Q: What kind of surface does the binder cover on this target?

A: It is a largely helical surface, with some loops, that mixes nonpolar and charged side chains. The target is an ImmA/IrrE family metallo-endopeptidase from Phyllobacterium, possibly just one domain of it. The structures and outcomes are all computed predictions, and real binding may differ.

Q: The target sequence is: MNIALAREMMVYAADLLKYRCPNDPPEIRVEPDLKCLGQIRWSWLRPPVITLRHWRDGNLKDQGVLVHELAHHVQRENGVDMTDNVSYQYDKTEVEAITAQCRWLQSKGENPRDQLSEASIFKMTGDREFAKMEWLDSQPIGARFNTRRISGDFALR

The starting design, a 65-residue minibinder, is: MKTEEEKRREKQRENLKIIKELIEKLAKEKPSKEKISALMYLVYENIDDSDNFAEALLLIRDRLF

Backbone model:
């Protein structure tokens, strides 16, 4: 893992989101059996650790996942309330992390939509997805936009 | 005469304008997380220009939270 690159990503996320940049990125590990693409964990007894399922040198999708988790590290170090991390509801901290991920990918010449999954954008329980479709269908914009829910893979678009 | 790329950019700019108007409507009413998530879905489905996509996300962050 290139520590200089991780520091660059952390600085980028902090500047973009208007937070004070922490002194150091957390420890980063690669665990192929991880059930998600990336996560950050911490406790009052142990420093934070970012775990990634993949790290392929030069791979921009992997970099996007890392900068997403680094945004959460920046949030935590700035006193943002992270106690709702296990929530199945979309919140400000996740919007910020996705924004940093998208802007990093864009800064590297990628269209962020090509490098994200539906799960990365819609971090919600399955039951609540129907409620958000119902609201969209009630808006006077449905004839102009694709509002149908897409299950699974973005490649199907 | 407009090129196909210019037509695409105009459509993306129009889509962004409509999404910005919806963000402003929601900002006046303290939207639920479900409505914010639905708006994120709308951005994802209908904004494919990278600059406009990221701009929409920042507006959601700044105006709805």
């Amino acid at each position: 893992m290139n520590i200089a690159l991780a520091r660059e990503m952390m600085v980028y996320a902090a500047d973009l989101l208007k937070y004070r940049c922490p002194n150091d990125p957390p420890e980063i590990r690669v665990e192929p059996d991880l059930k998600c693409l990336g996560q950050i964990r911490w406790s009052w007894l142990r420093p934070p650790v970012i775990t990634l399922r993949h790290w392929r040198d030069g791979n921009l999708k992997d970099q996007g996942v890392l900068v997403h988790e680094l945004a959460h590290h920046v949030q935590r170090e700035n006193g943002v309330d992270m106690t709702d991390n296990v929530s199945y509801q979309y919140d400000k901290t996740e919007v910020e992390a996705i924004t940093a991920q998208c802007r990093w990918l864009q800064s590297k010449g990628e269209n962020p939509r090509d490098q994200l999954s539906e799960a990365s954008i819609f971090k919600m329980t399955g039951d609540r997805e129907f409620a958000k479709m119902e609201w969209l269908d009630s808006q006077p914009i449905g004839a102009r936009f694709n509002t149908r829910r897409i299950s699974g893979d973005f490649a199907l678009r | 005469m407009k090129t196909e790329e210019e037509k695409r950019r105009e459509k993306q700019r129009e889509n962004l304008k409509i999404i910005k108007e919806l963000i402003e409507k929601l900002a006046k009413e303290k939207p639920s997380k479900e409505k914010i998530s639905a708006l994120m879905y709308l951005v994802y489905e209908n904004i494919d220009d990278s600059d406009n996509f990221a701009e929409a996300l920042l507006l959601i962050r700044d105006r709805l939270f």

What does the swap L42F do in the binder's second helix?

A: The calculation rates it about level with the start. Neither the leucine design nor the one with the larger, aromatic phenylalanine can be placed reliably on the target, so there are no contacts to compare. The start remains the baseline, the best design so far, on which each new candidate is built.

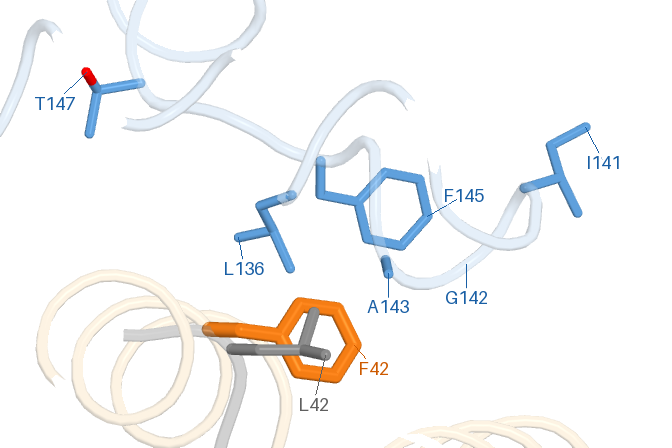
L42F is shown with the old side chain in gray, the new one in orange, and target residues including L136, I141 and F145 in blue. Throughout, dashed lines are the polar contacts of just the one model drawn; the discussion ignores those that don't recur across predictions.

Q: What about E14A, in the first helix?

A: It makes no appreciable difference. Alanine removes a negative charge and generally suits a helix, but the binder's position stays uncertain, and the swap is dropped.

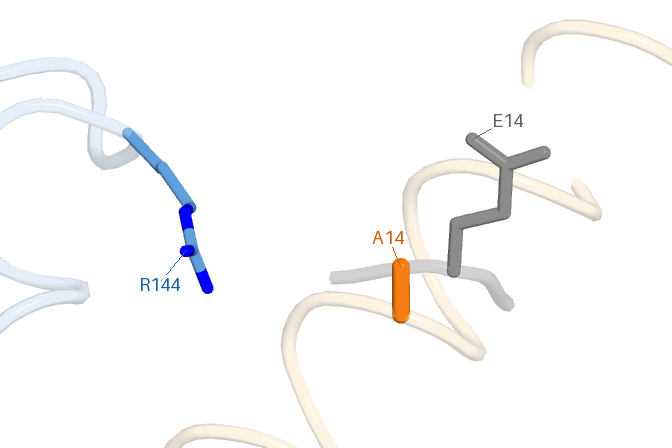
E14A is shown with target residue R144.

Q: How does I36L+A38V fare in the second helix?

A: This candidate ties with the baseline. Its L36 lies against target D91, and its V38 against target K132, W135 and L136. The baseline offers no dependable contacts for comparison, and neither of these modest nonpolar swaps is kept.

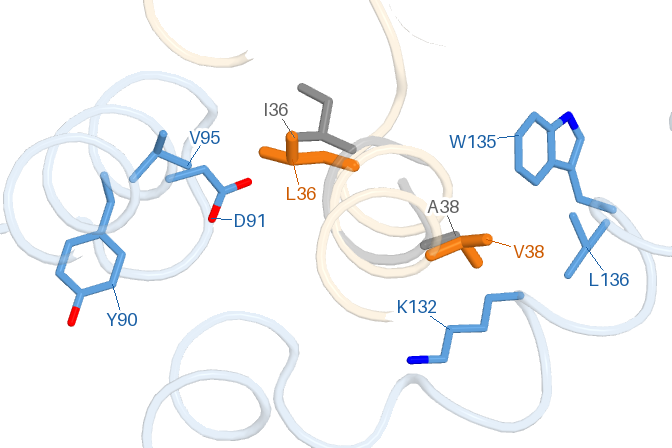
I36L+A38V is shown with target residues including D91, K132, W135 and L136.

Q: And K35T, in the same helix?

A: The prediction is essentially unchanged. A short, neutral threonine replaces the long, positive lysine, but neither version has a settled placement, so the baseline stands.

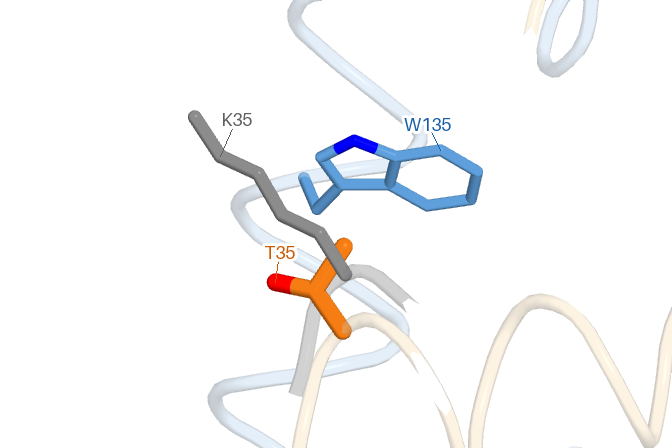
K35T is shown with target residue W135.

Q: What happens with R61N, in the third helix?

A: It is neither favored nor disfavored. Trading arginine for a small amide leaves the binder's placement unresolved, so this says little about what the position needs. R61 stays.

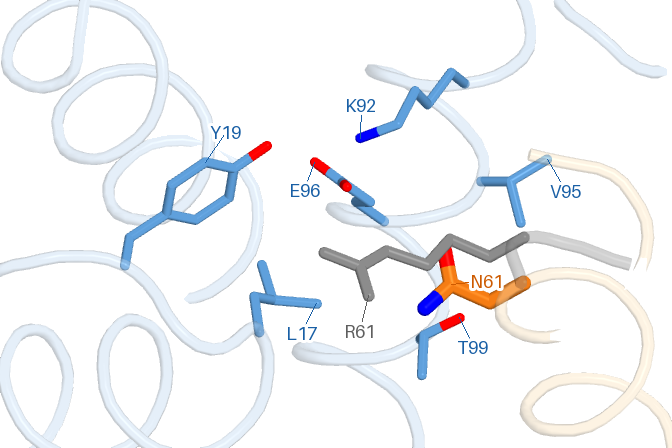
R61N is shown with target residues including L17, V95, E96 and T99.

Q: What does K33R do, at the start of the second helix?

A: The modelled interface improves. Where the lysine design has no reliable placement, R33 forms a salt bridge with target D91 and a hydrogen bond to the backbone of target V86. It also rests against target S87 and R128, despite the like charge of the latter.

Lysine and arginine are both positive, so the likely advantage is arginine's flat guanidinium group, which can donate hydrogen bonds to an acid and a backbone carbonyl at once. K33R enters the baseline.

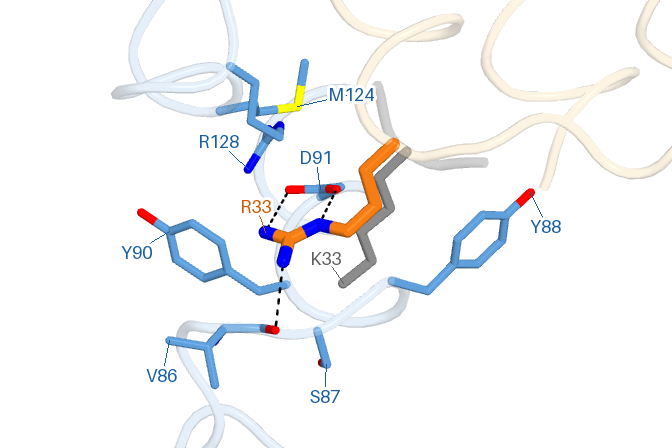
K33R is shown with target residues including V86, S87, D91 and R128.

Q: How about Y44W+L58E, in the second and third helices?

A: The pair is predicted to bind more tightly. Like the tyrosine, W44 makes a backbone hydrogen bond to target R113 and lies against target R113, E118 and I121, but its larger ring also reaches target L116 and S117. E58 keeps the leucine's contact with target T99 and adds a salt bridge to target R103.

Elsewhere, binder L42 gains contact with target I141. Binder I19 and Y41 lose touch with target F145 and M133 respectively, and binder R61 loses a hydrogen bond to the backbone of target L17. Broader aromatic coverage and the new charge pair are both plausible benefits, but neither swap is tested alone. Both are carried forward.

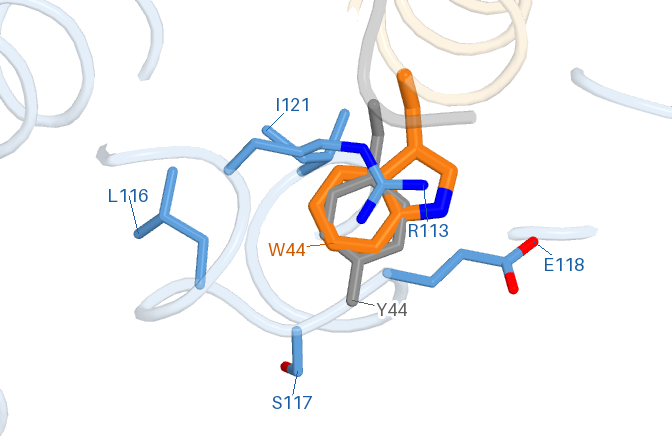
Y44W is shown with target residues R113, L116, S117, E118 and I121.

Q: What about F65M, at the binder's C-terminal end?

A: The modelled interface deteriorates sharply. F65 sits among target Y88, D91, K92 and V95, whereas the methionine candidate can no longer be placed with confidence. Methionine is also nonpolar, which suggests that this patch needs the broad, rigid shape of the ring. The baseline keeps F65.

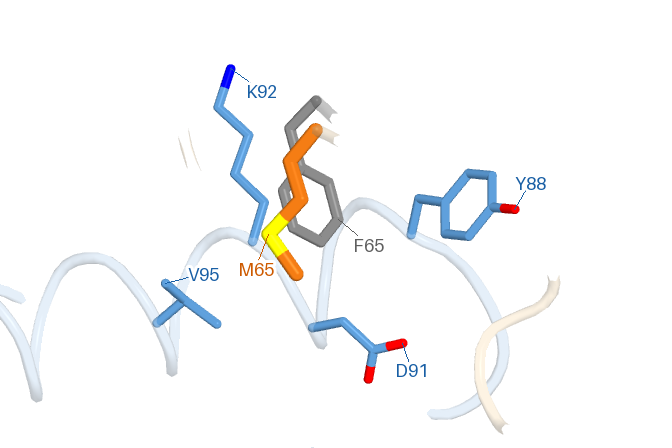
F65M is shown with target residues Y88, D91, K92 and V95.

Q: And N46F, at the end of the second helix?

A: It comes out about even. Asparagine already touches target F145, and phenylalanine keeps that contact while extending to target I150. Meanwhile, binder R33 loses contact with target Y88. The extra nonpolar surface brings no net gain, so N46 is retained.

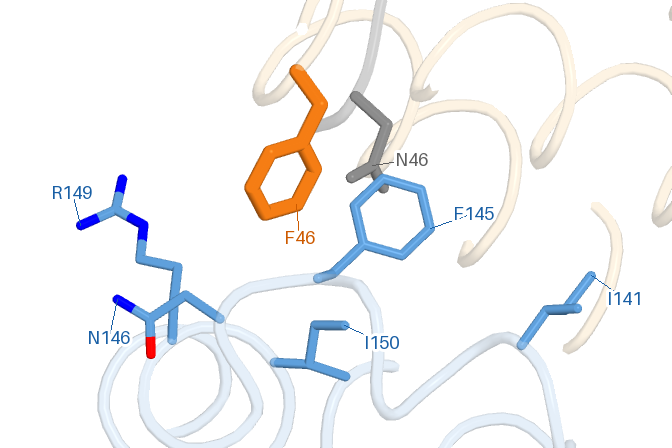
N46F is shown with target residues including F145, N146 and I150.

Q: What does A54V do in the third helix?

A: It is strongly favored by the calculation. Alanine touches target R103, while the branched valine reaches target C102 as well. Hydrogen bonds appear from binder N46 to the backbone of target N146, and from binder R61 to target T99. Binder L57 gives up its contact with target C102, and binder E58 stops nestling against target R103, though their salt bridge remains.

Valine probably fills the space better and lets the binder settle slightly differently, which could account for the distant changes. The gain belongs to this single swap, and it joins the baseline.

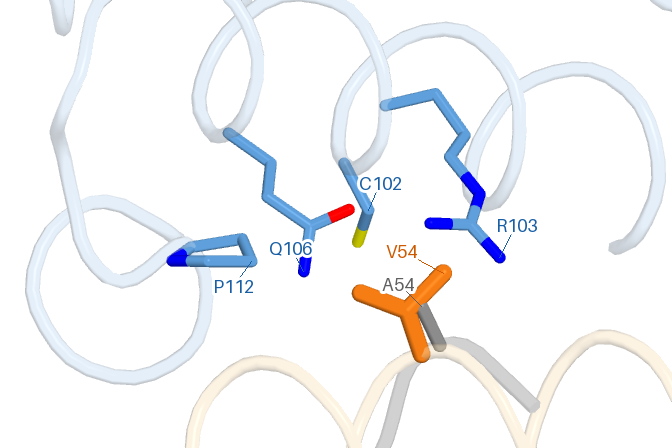
A54V is shown with target residues C102, R103, Q106 and P112.

Q: How does A38V fare on its own, in the second helix of this baseline?

A: The score hardly moves. Valine meets the same target residues as alanine: K132, W135 and L136. Backbone hydrogen bonds are lost between binder N46 and target N146, and between binder L64 and target Y88. Unlike at position 54, the added bulk finds no new partner, and alanine stays.

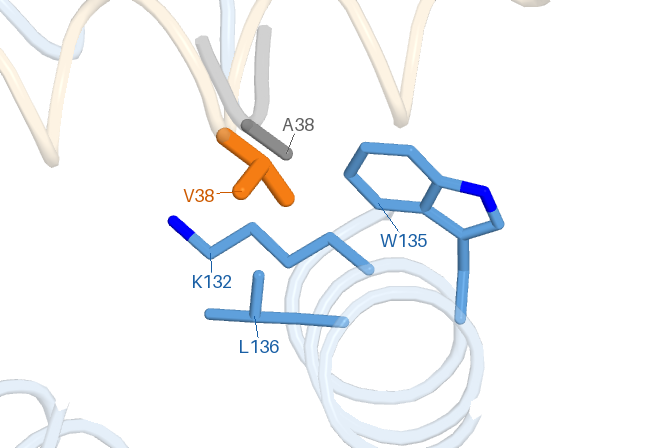
A38V is shown with target residues K132, W135 and L136.

Q: What about K11Q, in the first helix?

A: The calculation has no real preference. Lysine only grazes target R144, and glutamine only grazes target N146. Binder S37 gains a hydrogen bond to target T125, binder A38 loses contact with target L136, and binder E45 is no longer close to the like charge of target E118. These shifts add up to no advantage, and the swap is set aside.

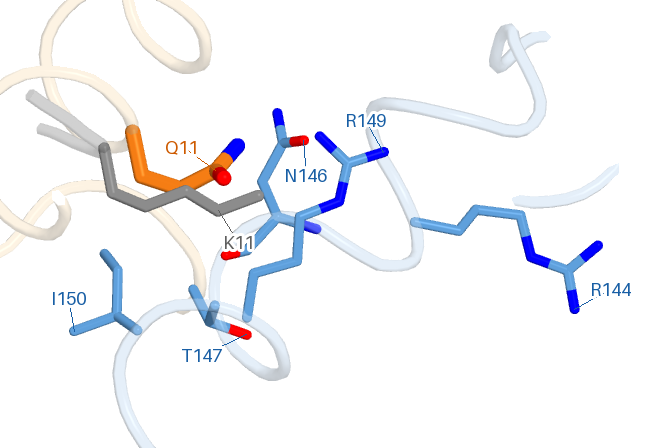
K11Q is shown with target residues including R144 and N146.

Q: And K11L at the same position?

A: It is also on a par with the baseline. Leucine trades the lysine's faint touch on target R144 for no lasting contact. Since charged, polar and nonpolar side chains fare alike, position 11 seems peripheral. K11 remains.

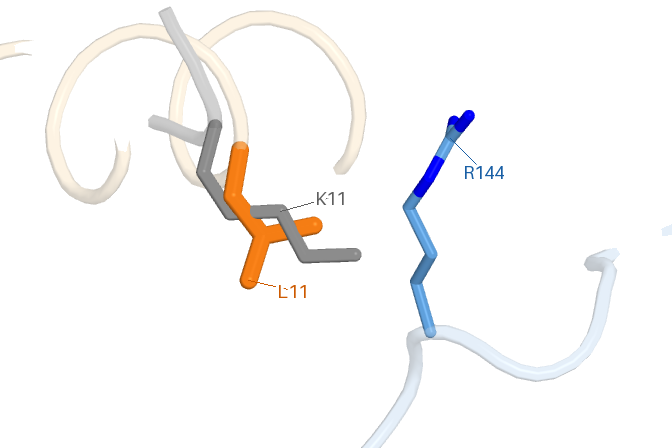
K11L is shown with target residue R144.

Q: What happens with L22Y+S50W, in the first and third helices?

A: This candidate is predicted to bind more weakly. Y22 touches target I141 just as leucine does. The small S50 hydrogen-bonds to target Q106 and touches target N111. Tryptophan gives up the Q106 bond, spreads over the target stretch from G109 to P112 and hydrogen-bonds to N111. Binder V54 gains contact with target P112, but binder Y41 loses target I150, and binder D48 loses its backbone hydrogen bond to target N111.

The bulky ring may disturb a well-fitted polar arrangement, although the tyrosine could also be responsible. Neither swap is kept.

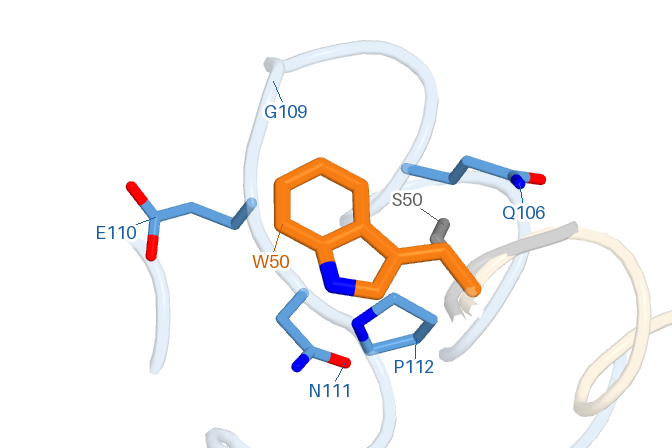
S50W is shown with target residues Q106, G109, E110, N111 and P112.

Q: How about I19P, in the first helix?

A: It is inferior by the score. In the current baseline I19 lies against target F145, while proline makes no stable contact. Binder N15 also loses F145, binder W44 stops resting against target R113, and binder N46 loses its bond to the backbone of target N146. Proline lacks the backbone NH that a helix relies on, so a distorted helix may explain the wider losses. I19 stays.

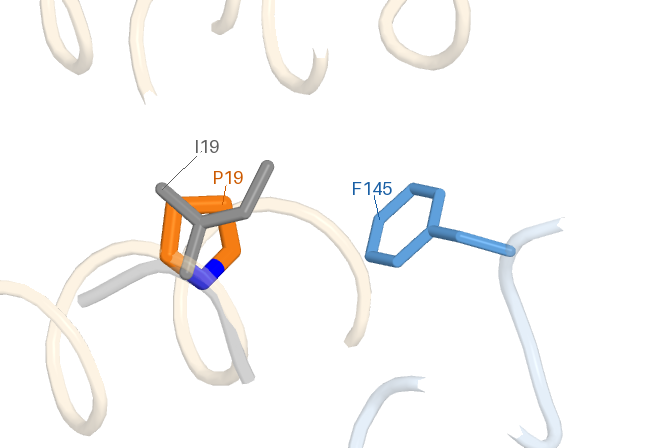
I19P is shown with target residue F145.

Q: What does K35Q do in the second helix?

A: Predicted binding is about the same. Glutamine leans on target W135 as lysine does. Binder Y41 gains contact with target T147 and a hydrogen bond to the backbone of target R148, but these bring no clear benefit, and the baseline holds.

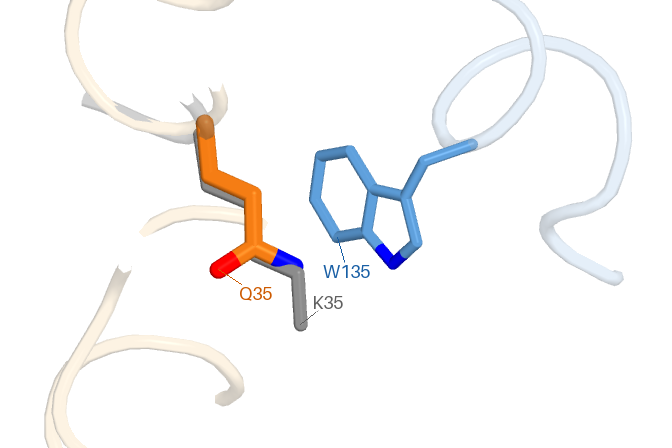
K35Q is shown with target residue W135.

Q: And I18K, in the first helix?

A: The two designs rate similarly. Isoleucine touches target I141, R144 and F145, while lysine keeps only I141. The contacts do not explain why that loss costs so little. The baseline keeps I18.

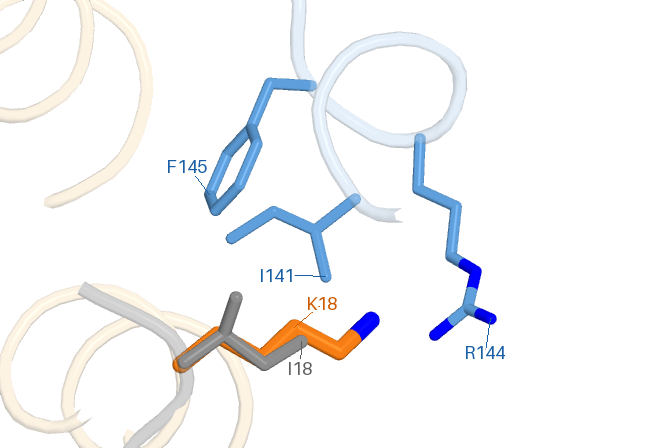
I18K is shown with target residues I141, R144 and F145.

Q: What about K35E, in the second helix?

A: Reversing the charge leaves the score roughly where it is. Glutamate loses the lysine's contact with target W135 and finds no steady replacement. Binder Y41 also loses target I150, and binder N46 its bond to the backbone of target N146. With threonine and glutamine making no difference either, position 35 appears to contribute little, and the swap is not adopted.

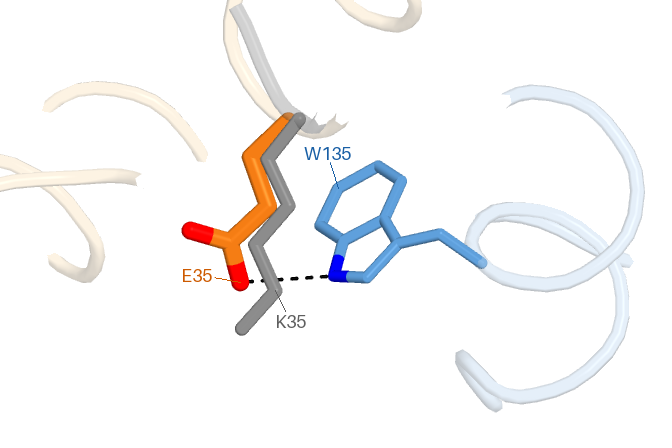
K35E is shown with target residue W135.

Q: Which design comes out best overall?

A: The one carrying K33R+Y44W+A54V+L58E. It is far superior to the start by the score, and its interface is predicted with confidence.

Its sequence is: MKTEEEKRREKQRENLKIIKELIEKLAKEKPSREKISALMYLVWENIDDSDNFVEALELIRDRLF

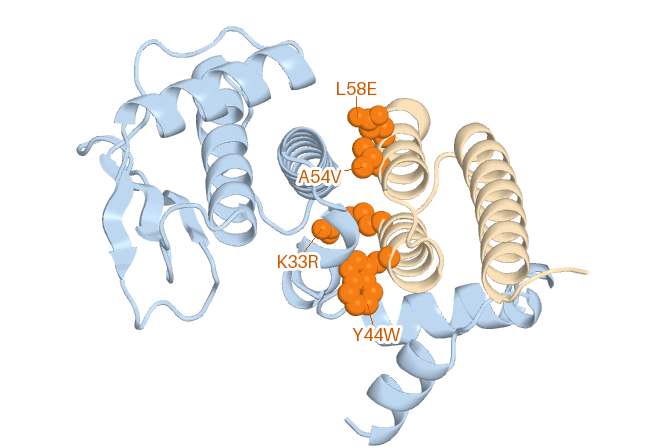
The whole final complex is shown with the target in pale blue, the binder in pale orange, and the side chains that differ from the start as orange spheres.

Q: What does this target want from a binder?

A: The predictions favor arginine at binder position 33, pairing with target D91 and the backbone of target V86 and S87. They favor phenylalanine at 65, against target Y88, K92 and V95, and a compact, branched valine at 54, against target C102 and R103. Tryptophan at 44, over target R113 and I121, and glutamate at 58, opposite target R103, are favored as a pair.

Around these, binder I18, I19, L22 and L42 cover the nonpolar patch at target I141 and F145, while binder S50 and D51 hydrogen-bond to target Q106. Positions 11 and 35 tolerate every swap tried, and extra bulk at 38 or 46 earns nothing.

The predictions disfavor replacing the ring at 65 with methionine, putting proline into the first helix at 19, and placing large aromatics at 22 and 50 together. A larger side chain that touches more of the target is not always favored, so each new contact has to be weighed against what shifts elsewhere in the interface.